Scientist: How does an antibody grip a surface where acidic, basic and oily side chains sit side by side? That is the problem with this AsnC family transcriptional regulator from Acidianus.

The target, possibly a single domain, is: MNLNESSGKPVSAIVLVNTDAGGEEEVYNRLREMKEVSQVFIVYGVYDVVAVVEASDMETLRNFISSSIRKIPKVRSTLTMIIMESKLQEKA

The starting Fv, numbered sequentially along each chain, is: VH: EVKLLESGGGLVQPGGSQKLSCAASGFTVGYYYMSWVRQAPGKGLEWIGEIIAGSGITNYTPSLKDKFIISRDNAKNTLYLQMSKVRSEDTALYYCARLRGRALAYWGQGTTLTVSS VL: DIVMTQAAFSNPVTLGTSASISCRSSKSVQGTFGKNELYWYLQKPGQSPQLLIYQATNRFSGVPDRFSSSGSGTDFTLRISRVEAEDVGVYYCAQNYFTPMTFGGGTKLEIK

Backbone model:
């Protein structure tokens, strides 16, 4: 039984993206248009773009990463970290 | 610059089939989530389904899943809605829309399907 | 499916005064990261729907600042200050956190 098959509980991930040289802005701009993307950043370091994603279940999340993110032009590779637990940070 | 134009409506007999088109310009249809929404005369908006960017996976309102097929043709930059076994309650104005995030940000003018009695 | 509830008619308003339109969802539409996936659309007579508010509180490009929206979770309110004649139409709320996306029944804004 899929741990996230149960109704009403979304799944989330951090997706680290390497791009072709000079491809960071194009990948960023495409990701921010996508339904599953809650936040997206251009970063410095081992990876070039970071996306915070949320989907209705694990199958949807998996398909989004493999079929949508990885098919964006200039995406070279991705690393996915499934979020097991999160807290909403309150700001004053 | 973003434009969506629906076509293919008209009169259809009960039990028949119809294919609606949504011609897109100003963007590449395969790079965006797209949806179909309908509005029966004098009624509200009803989401039919969507096709996601890249993979082309589709999602539908469960009660409509067996009636509609959403597809696209990237070479023609066109979204389609295939309907089967139409009934009088399928009479409606059919809109296509492009998502921006989770919002239906861009809408076409709609095309009217009328199912004869 | 998530049911979105709106009254079919607003209380009629005098031009230049304020109007409020309520929307309730049958389940919270607030995502894991705090964003409320609640959307407001206006359909003017004879026209396609147009997006007014995204993620509960943000005005879409080109929407006048007399439109504002508040709420969280299940209860949301669209407010229109200084109502103008061009604001006449049907206002729909919609959620797109859960699939299928669902719309409220629409609230018709009336001018007296």
């Amino acid at each position: 039984m899929n741990l996230n098959e149960s109704s009403g509980k979304p799944v989330s991930a951090i997706v680290l993206v390497n791009t072709d040289a000079g491809g960071e802005e194009e990948v960023y701009n495409r990701l921010r248009e996508m339904k599953e993307v809650s936040q997206v950043f251009i970063v410095y370091g081992v990876y070039d773009v970071v996306a915070v994603v949320e989907a209705s279940d694990m199958e949807t999340l998996r398909n989004f990463i493999s079929s949508s993110i990885r098919k964006i032009p200039k995406v070279r590779s991705t690393l996915t970290m499934i979020i097991m637990e999160s807290k909403l940070q309150e700001k004053a | 610059e973003v434009k969506l134009l629906e076509s293919g409506g008209g009169l259809v007999q009960p039990g028949g089939s119809q294919k609606l088109s949504c011609a897109a310009s100003g963007f590449t249809v395969g790079y965006y989530y797209m949806s179909w929404v309908r509005q029966a005369p004098g009624k509200g908006l009803e989401w039919i389904g969507e096709i996601i960017a890249g993979s082309g996976i589709t999602n539908y309102t469960p009660s409509l899943k067996d009636k509609f097929i959403i597809s696209r043709d990237n070479a023609k930059n066109t979204l389609y809605l295939q309907m089967s076994k139409v009934r009088s309650e399928d009479t409606a104005l059919y809109y296509c829309a492009r998502l921006r995030g989770r919002a239906l940000a861009y809408w076409g003018q709609g095309t009217t399907l009328t199912v004869s009695s | 499916d998530i049911v979105m509830t709106q009254a079919a008619f607003s209380n009629p308003v005098t031009l230049g005064t304020s109007a409020s339109i309520s929307c309730r969802s049958s389940k919270s539409v607030q995502g894991t990261f705090g964003k409320n996936e609640l959307y407001w659309y206006l359909q003017k007579p004879g026209q396609s729907p147009q997006l007014l508010i995204y993620q509960a509180t943000n005005r879409f490009s080109g929407v006048p600042d007399r439109f504002s929206s508040s709420g969280s979770g299940t209860d949301f309110t669209l407010r229109i200050s200084r109502v103008e004649a061009e604001d006449v139409g049907v206002y729909y709320c919609a959620q797109n956190y859960f699939t299928p996306m669902t719309f409220g029944g629409g609230t018709k804004l009336e001018i007296k």

Colleague: All the structures and binding outcomes here are computed, and none has been measured. Initially, the heavy chain meets target Glu33, Lys35 and the helix bearing Ser67. The light chain hydrogen-bonds to target Glu54 and lays its Phe33 against the neighbouring strands.

Scientist: In the first round, what do light-chain Thr32→Leu and Lys35→Ile do to binding?

Colleague: Predicted binding suffers badly. Thr32 hydrogen-bonds to target Glu54, and light-chain Lys35 to the backbone of target Ser38. Hydrocarbon side chains cannot donate such bonds, a possible cause, but the variant has no reliable pose.

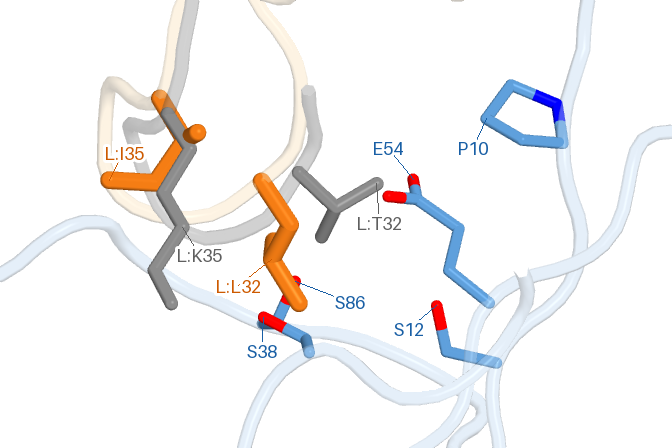
Light-chain Thr32→Leu and Lys35→Ile overlaid on the template pose near target Ser38 and Glu54, with old side chains gray, new ones orange and target residues blue. Each close-up shows one of several predicted models, with close polar atoms joined by dashes; the text counts only contacts that most of the models share.

Scientist: Do heavy-chain Ser55→Phe and light-chain Gln30→Tyr hold the target more firmly?

Colleague: No, far less firmly, by prediction. Ser55 lies against target Ser67, backbone bonded to backbone, while Gln30 grazes target Leu88. A ring may crowd either spot, but the placement is too uncertain to tell.

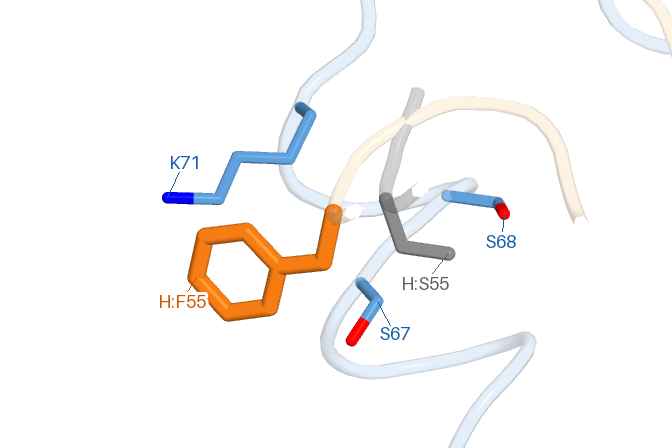
Heavy-chain Ser55→Phe beside target Ser67, Ser68 and Lys71.

Scientist: Does the variant with heavy-chain Gly54→Ile and Arg102→Tyr retain less affinity?

Colleague: Yes, much less is expected. In these second and third binding loops, Gly54 skims target Ser67 and Lys71, and Arg102 bonds to the backbone of target Lys35. Losing arginine's reach and charge may matter, though no trustworthy pose emerges. The starting design remains the template.

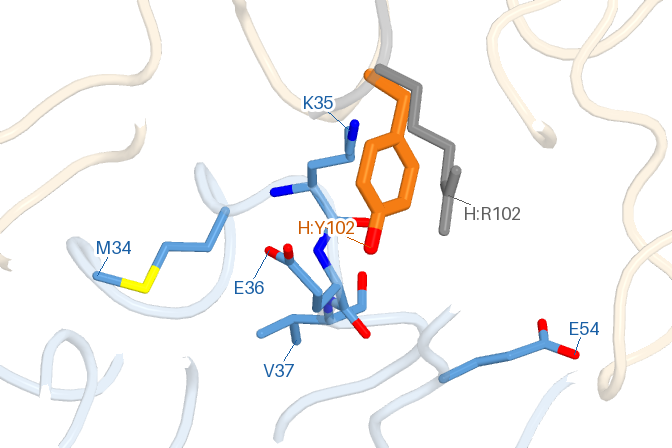
Heavy-chain Arg102→Tyr overlaid on the template pose near target Lys35, Val37 and Glu54.

Scientist: If we make light-chain Thr32→Asn and Tyr97→Leu, do we lose affinity?

Colleague: No, we gain a great deal in the prediction. Asn32 keeps threonine's bonds to target Glu54 and adds others to Ser12 and the Pro10 backbone. Leu97 gives up tyrosine's bond to Glu54 and rests on Pro10. An amide bridging polar groups and a leucine against proline plausibly both help. This becomes the template.

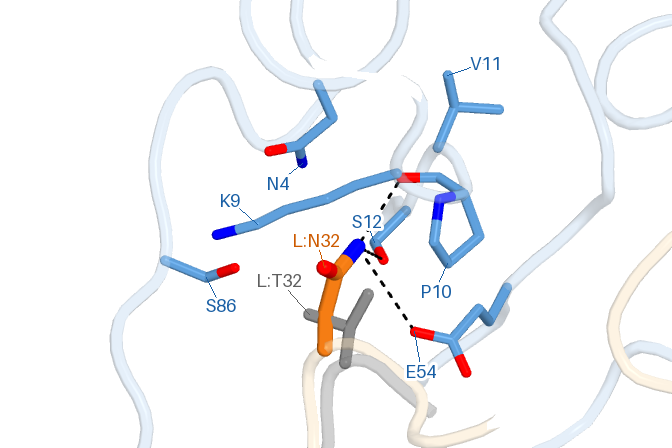
Light-chain Thr32→Asn among target Pro10, Ser12 and Glu54.

Scientist: What is the effect of heavy-chain Tyr32→Phe and Gly101→Asn?

Colleague: Modelled binding is essentially unaltered. Phe32 lies against target Glu33 as tyrosine does, suggesting the hydroxyl is dispensable. Asn101 adds bonds to the backbone of target Met34 and Val37, but light-chain Asn32 loses one to target Glu54, perhaps offsetting them. The template stays.

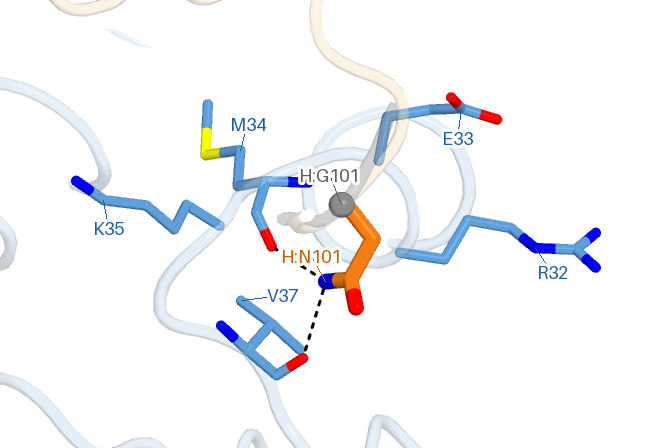
Heavy-chain Gly101→Asn near target Glu33, Met34 and Val37.

Scientist: I'm curious whether heavy-chain Glu50→Ile and Arg100→Ile give a firmer hold.

Colleague: No, the predicted hold is far weaker. Two salt bridges disappear, Glu50 to target Lys35 and Arg100 to target Glu33. Ile50 merely leans on the lysine, and Ile100 hardly reaches the glutamate. Those charges probably need polar partners.

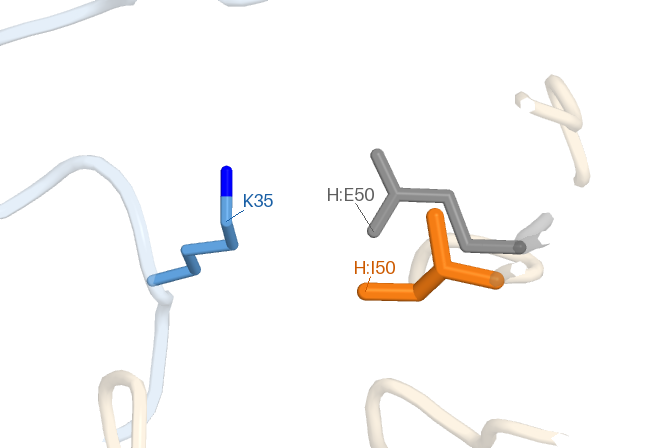
Heavy-chain Glu50→Ile beside target Lys35.

Scientist: With heavy-chain Gly54→Leu and Ile57→Asp, is less affinity retained?

Colleague: No, about the same is predicted. Leu54 nestles against target Met34, Lys71 and Ile72, but Asp57 surrenders isoleucine's packing on target Asn63 and Ser67, and heavy-chain Ser55 loses its bonds to Ser67. Gains and losses may cancel, and neither mutation is kept.

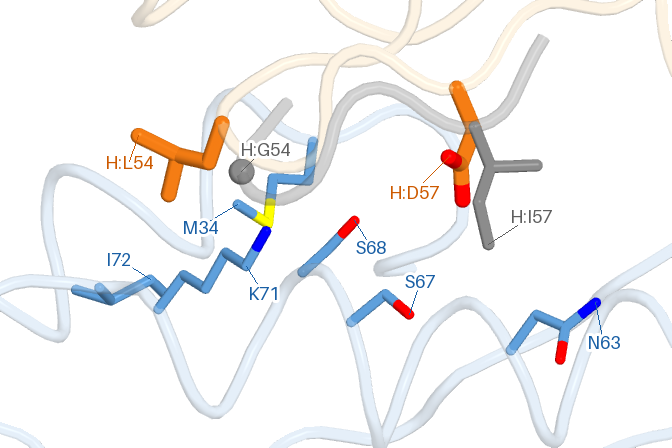
Heavy-chain Gly54→Leu and Ile57→Asp near target Met34, Asn63, Ser67, Lys71 and Ile72.

Scientist: Would light-chain Gly34→Trp and Leu97→Gln cost affinity?

Colleague: Yes, computed affinity falls sharply. Trp34 covers target Ser86 through Leu88, which glycine scarcely reaches, and Gln97 trades packing on target Pro10 for a bond to Glu54. Light-chain Phe33 also leaves target Ser38. The bulky ring may disturb that loop, or leucine may be missed.

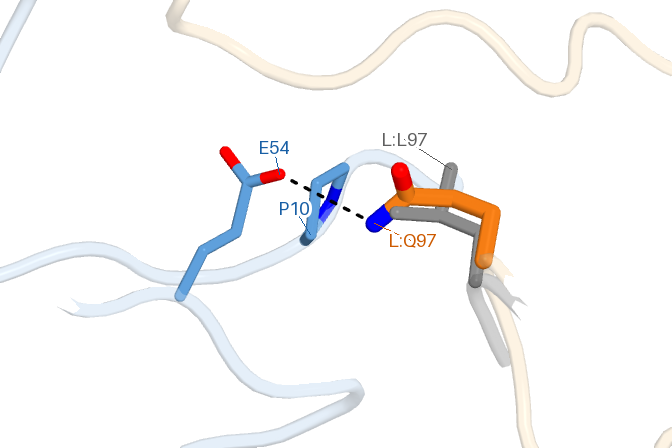
Light-chain Leu97→Gln near target Pro10 and Glu54.

Scientist: How does binding respond to heavy-chain Ile57→Asp with light-chain Thr99→Asp?

Colleague: It is predicted to change little. Asp99 keeps its backbone bond to target Ser56 and adds a salt bridge to target Lys35. Asp57 bonds to target Ser67, but heavy-chain Ser55 and Ala53 lose their bonds to that helix. The new pairing brings no net benefit, so the template stands.

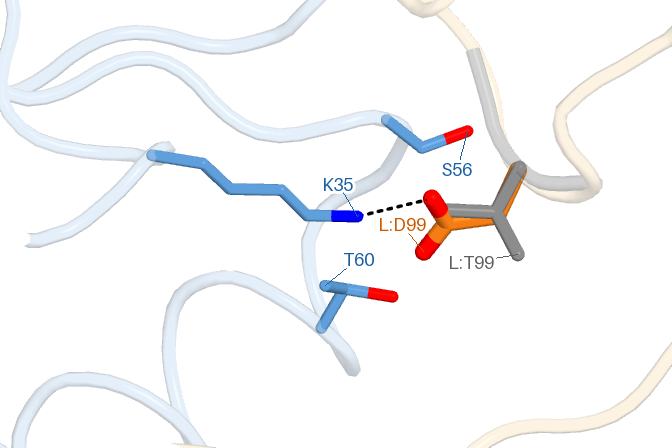
Light-chain Thr99→Asp near target Lys35 and Ser56.

Scientist: Is the target bound more firmly with heavy-chain Ser55→Leu and Ile57→Gln?

Colleague: No, less firmly in the model. Leu55 touches target Lys71 in place of serine's bonds to Ser67, and Gln57 keeps contact with Ser67 but loses Asn63. The third heavy-chain loop also loses bonds to target Glu33, so the disturbance seems to spread.

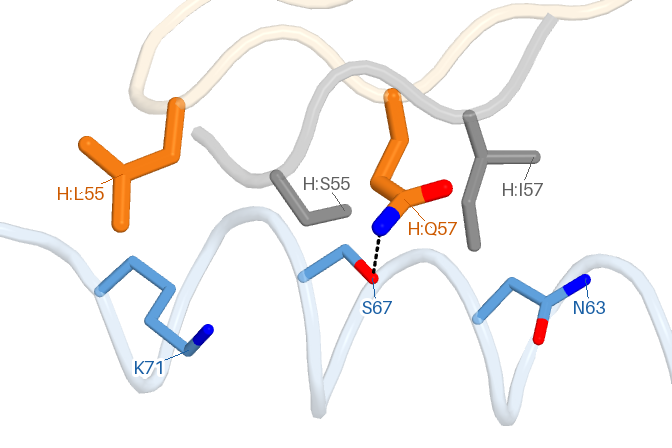
Heavy-chain Ser55→Leu and Ile57→Gln along target Asn63, Ser67 and Lys71.

Scientist: Do heavy-chain Gly54→Asn and light-chain Leu97→Gln leave less affinity?

Colleague: Yes, less is expected. Asn54 brushes the target around Met34 and Ile72 without settling, and heavy-chain Ser55 loses its bonds to target Ser67. Gln97 both touches target Pro10 and bonds to Glu54, yet appears again in a poorer variant. Leucine may suit that position better, though glutamine never comes alone.

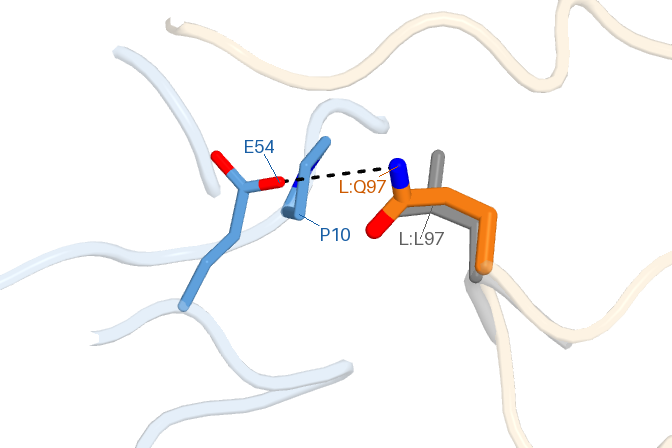
Light-chain Leu97→Gln beside target Pro10 and Glu54.

Scientist: If we make heavy-chain Gly54→Phe and Arg100→His, does affinity fall?

Colleague: No, predicted affinity rises. Phe54 spreads across target Arg30, Lys71, Ile72 and Pro73, whose hydrocarbon portions could suit a flat ring. His100 replaces the salt bridge to target Glu33 with a hydrogen bond and packing, while heavy-chain Ser55 shifts its bonding to target Ser68. Either mutation could be responsible, and both enter the template.

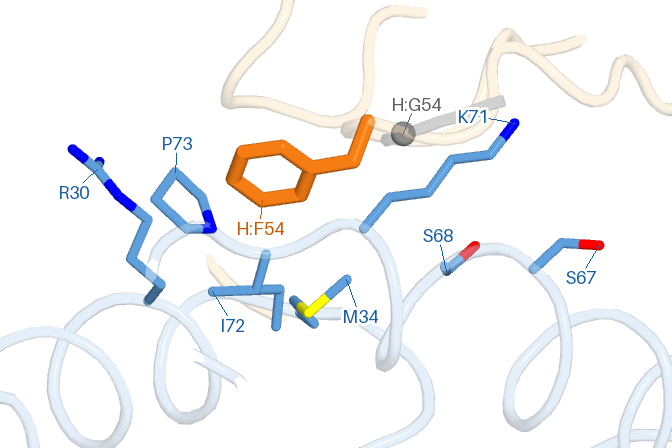
Heavy-chain Gly54→Phe among target Arg30, Lys71, Ile72 and Pro73.

Scientist: Describe the effect of heavy-chain Gly101→Thr and Arg102→Asn.

Colleague: Computed binding suffers. Thr101 loses glycine's backbone bond to target Glu33. Asn102 still touches target Lys35 but lacks arginine's bonds to the backbone of Lys35 and Glu54, probably because it is too short. We keep the template.

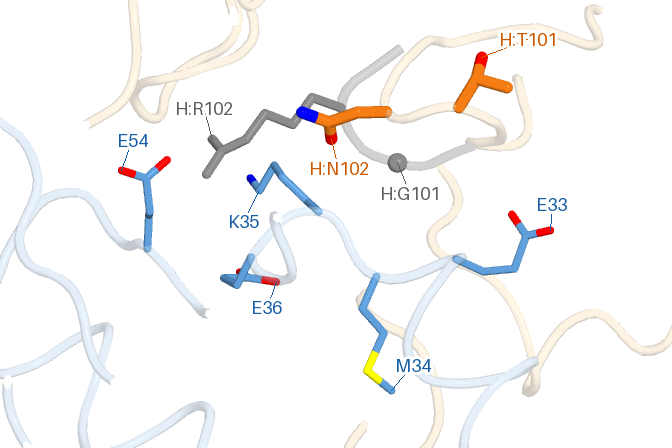
Heavy-chain Gly101→Thr and Arg102→Asn near target Glu33, Lys35 and Glu54.

Scientist: Do heavy-chain Ile52→Val and Gly101→Leu tighten the hold?

Colleague: Yes, it is predicted to be firmer. Val52, like isoleucine, makes only glancing contact near target Ser68. Leu101 also loses the backbone bond to target Glu33, so that bond looks expendable. The benefit may be indirect, since heavy-chain Arg102 now forms a salt bridge with target Glu54 and packs against Ser38. Both mutations are carried forward.

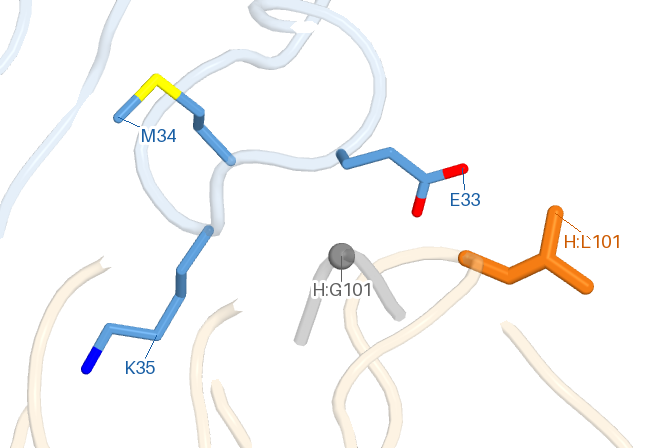
Heavy-chain Gly101→Leu near target Glu33, Met34 and Lys35.

Scientist: Does the variant with light-chain Leu97→Ile and Phe98→Asn keep less affinity?

Colleague: Yes, the prediction is lower. Ile97 keeps contact with target Pro10 but not Glu54. Asn98 abandons the ring's packing on target Lys9 and Pro10, and only skims Ser56. Heavy-chain Arg102 loses its salt bridge too. Reduced cover over this target loop is a plausible cause.

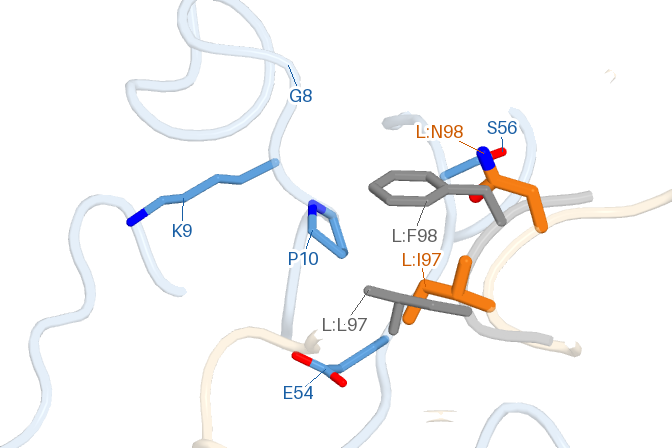
Light-chain Leu97→Ile and Phe98→Asn near target Lys9, Pro10, Glu54 and Ser56.

Scientist: Which design comes out best overall?

Colleague: The one with light-chain Asn32 and Leu97 and heavy-chain Val52, Phe54, His100 and Leu101. Its interface is confidently modelled, and its predicted binding is far better than at the start.

Its sequence is: VH: EVKLLESGGGLVQPGGSQKLSCAASGFTVGYYYMSWVRQAPGKGLEWIGEIVAFSGITNYTPSLKDKFIISRDNAKNTLYLQMSKVRSEDTALYYCARLHLRALAYWGQGTTLTVSS VL: DIVMTQAAFSNPVTLGTSASISCRSSKSVQGNFGKNELYWYLQKPGQSPQLLIYQATNRFSGVPDRFSSSGSGTDFTLRISRVEAEDVGVYYCAQNLFTPMTFGGGTKLEIK

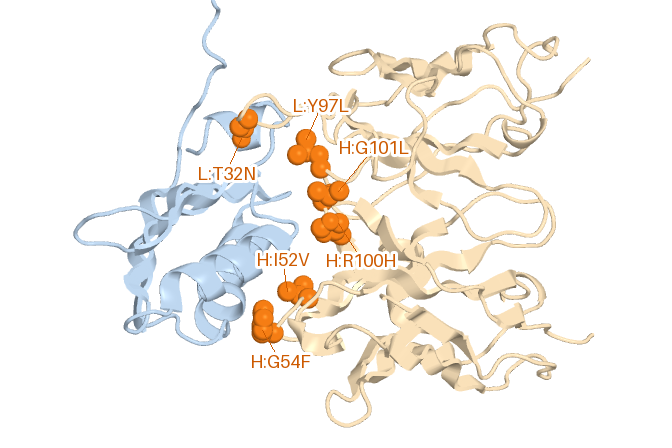
The whole final complex, with the target pale blue, the binder pale orange and side chains that differ from the start as orange spheres.

Scientist: So what does this target want from a binder?

Colleague: Mutations come in pairs, so individual roles are inferred. On the light chain, the predictions favor an amide at 32 bridging target Pro10, Ser12 and Glu54, the ring of Phe33 on the strands, and Leu97 and Phe98 covering target Pro10.

On the heavy chain, they favor an aromatic at 54 against target Ile72 and Pro73, a small serine at 55, and polar partners for the target's charges: Glu50 for Lys35, His100 for Glu33 and the long Arg102 for Glu54.

They disfavor replacing those partners with hydrocarbons, shortening Arg102, or adding bulk at heavy-chain 55 or light-chain 34. Extra hydrogen bonds or salt bridges do not reliably help when neighbouring contacts are lost.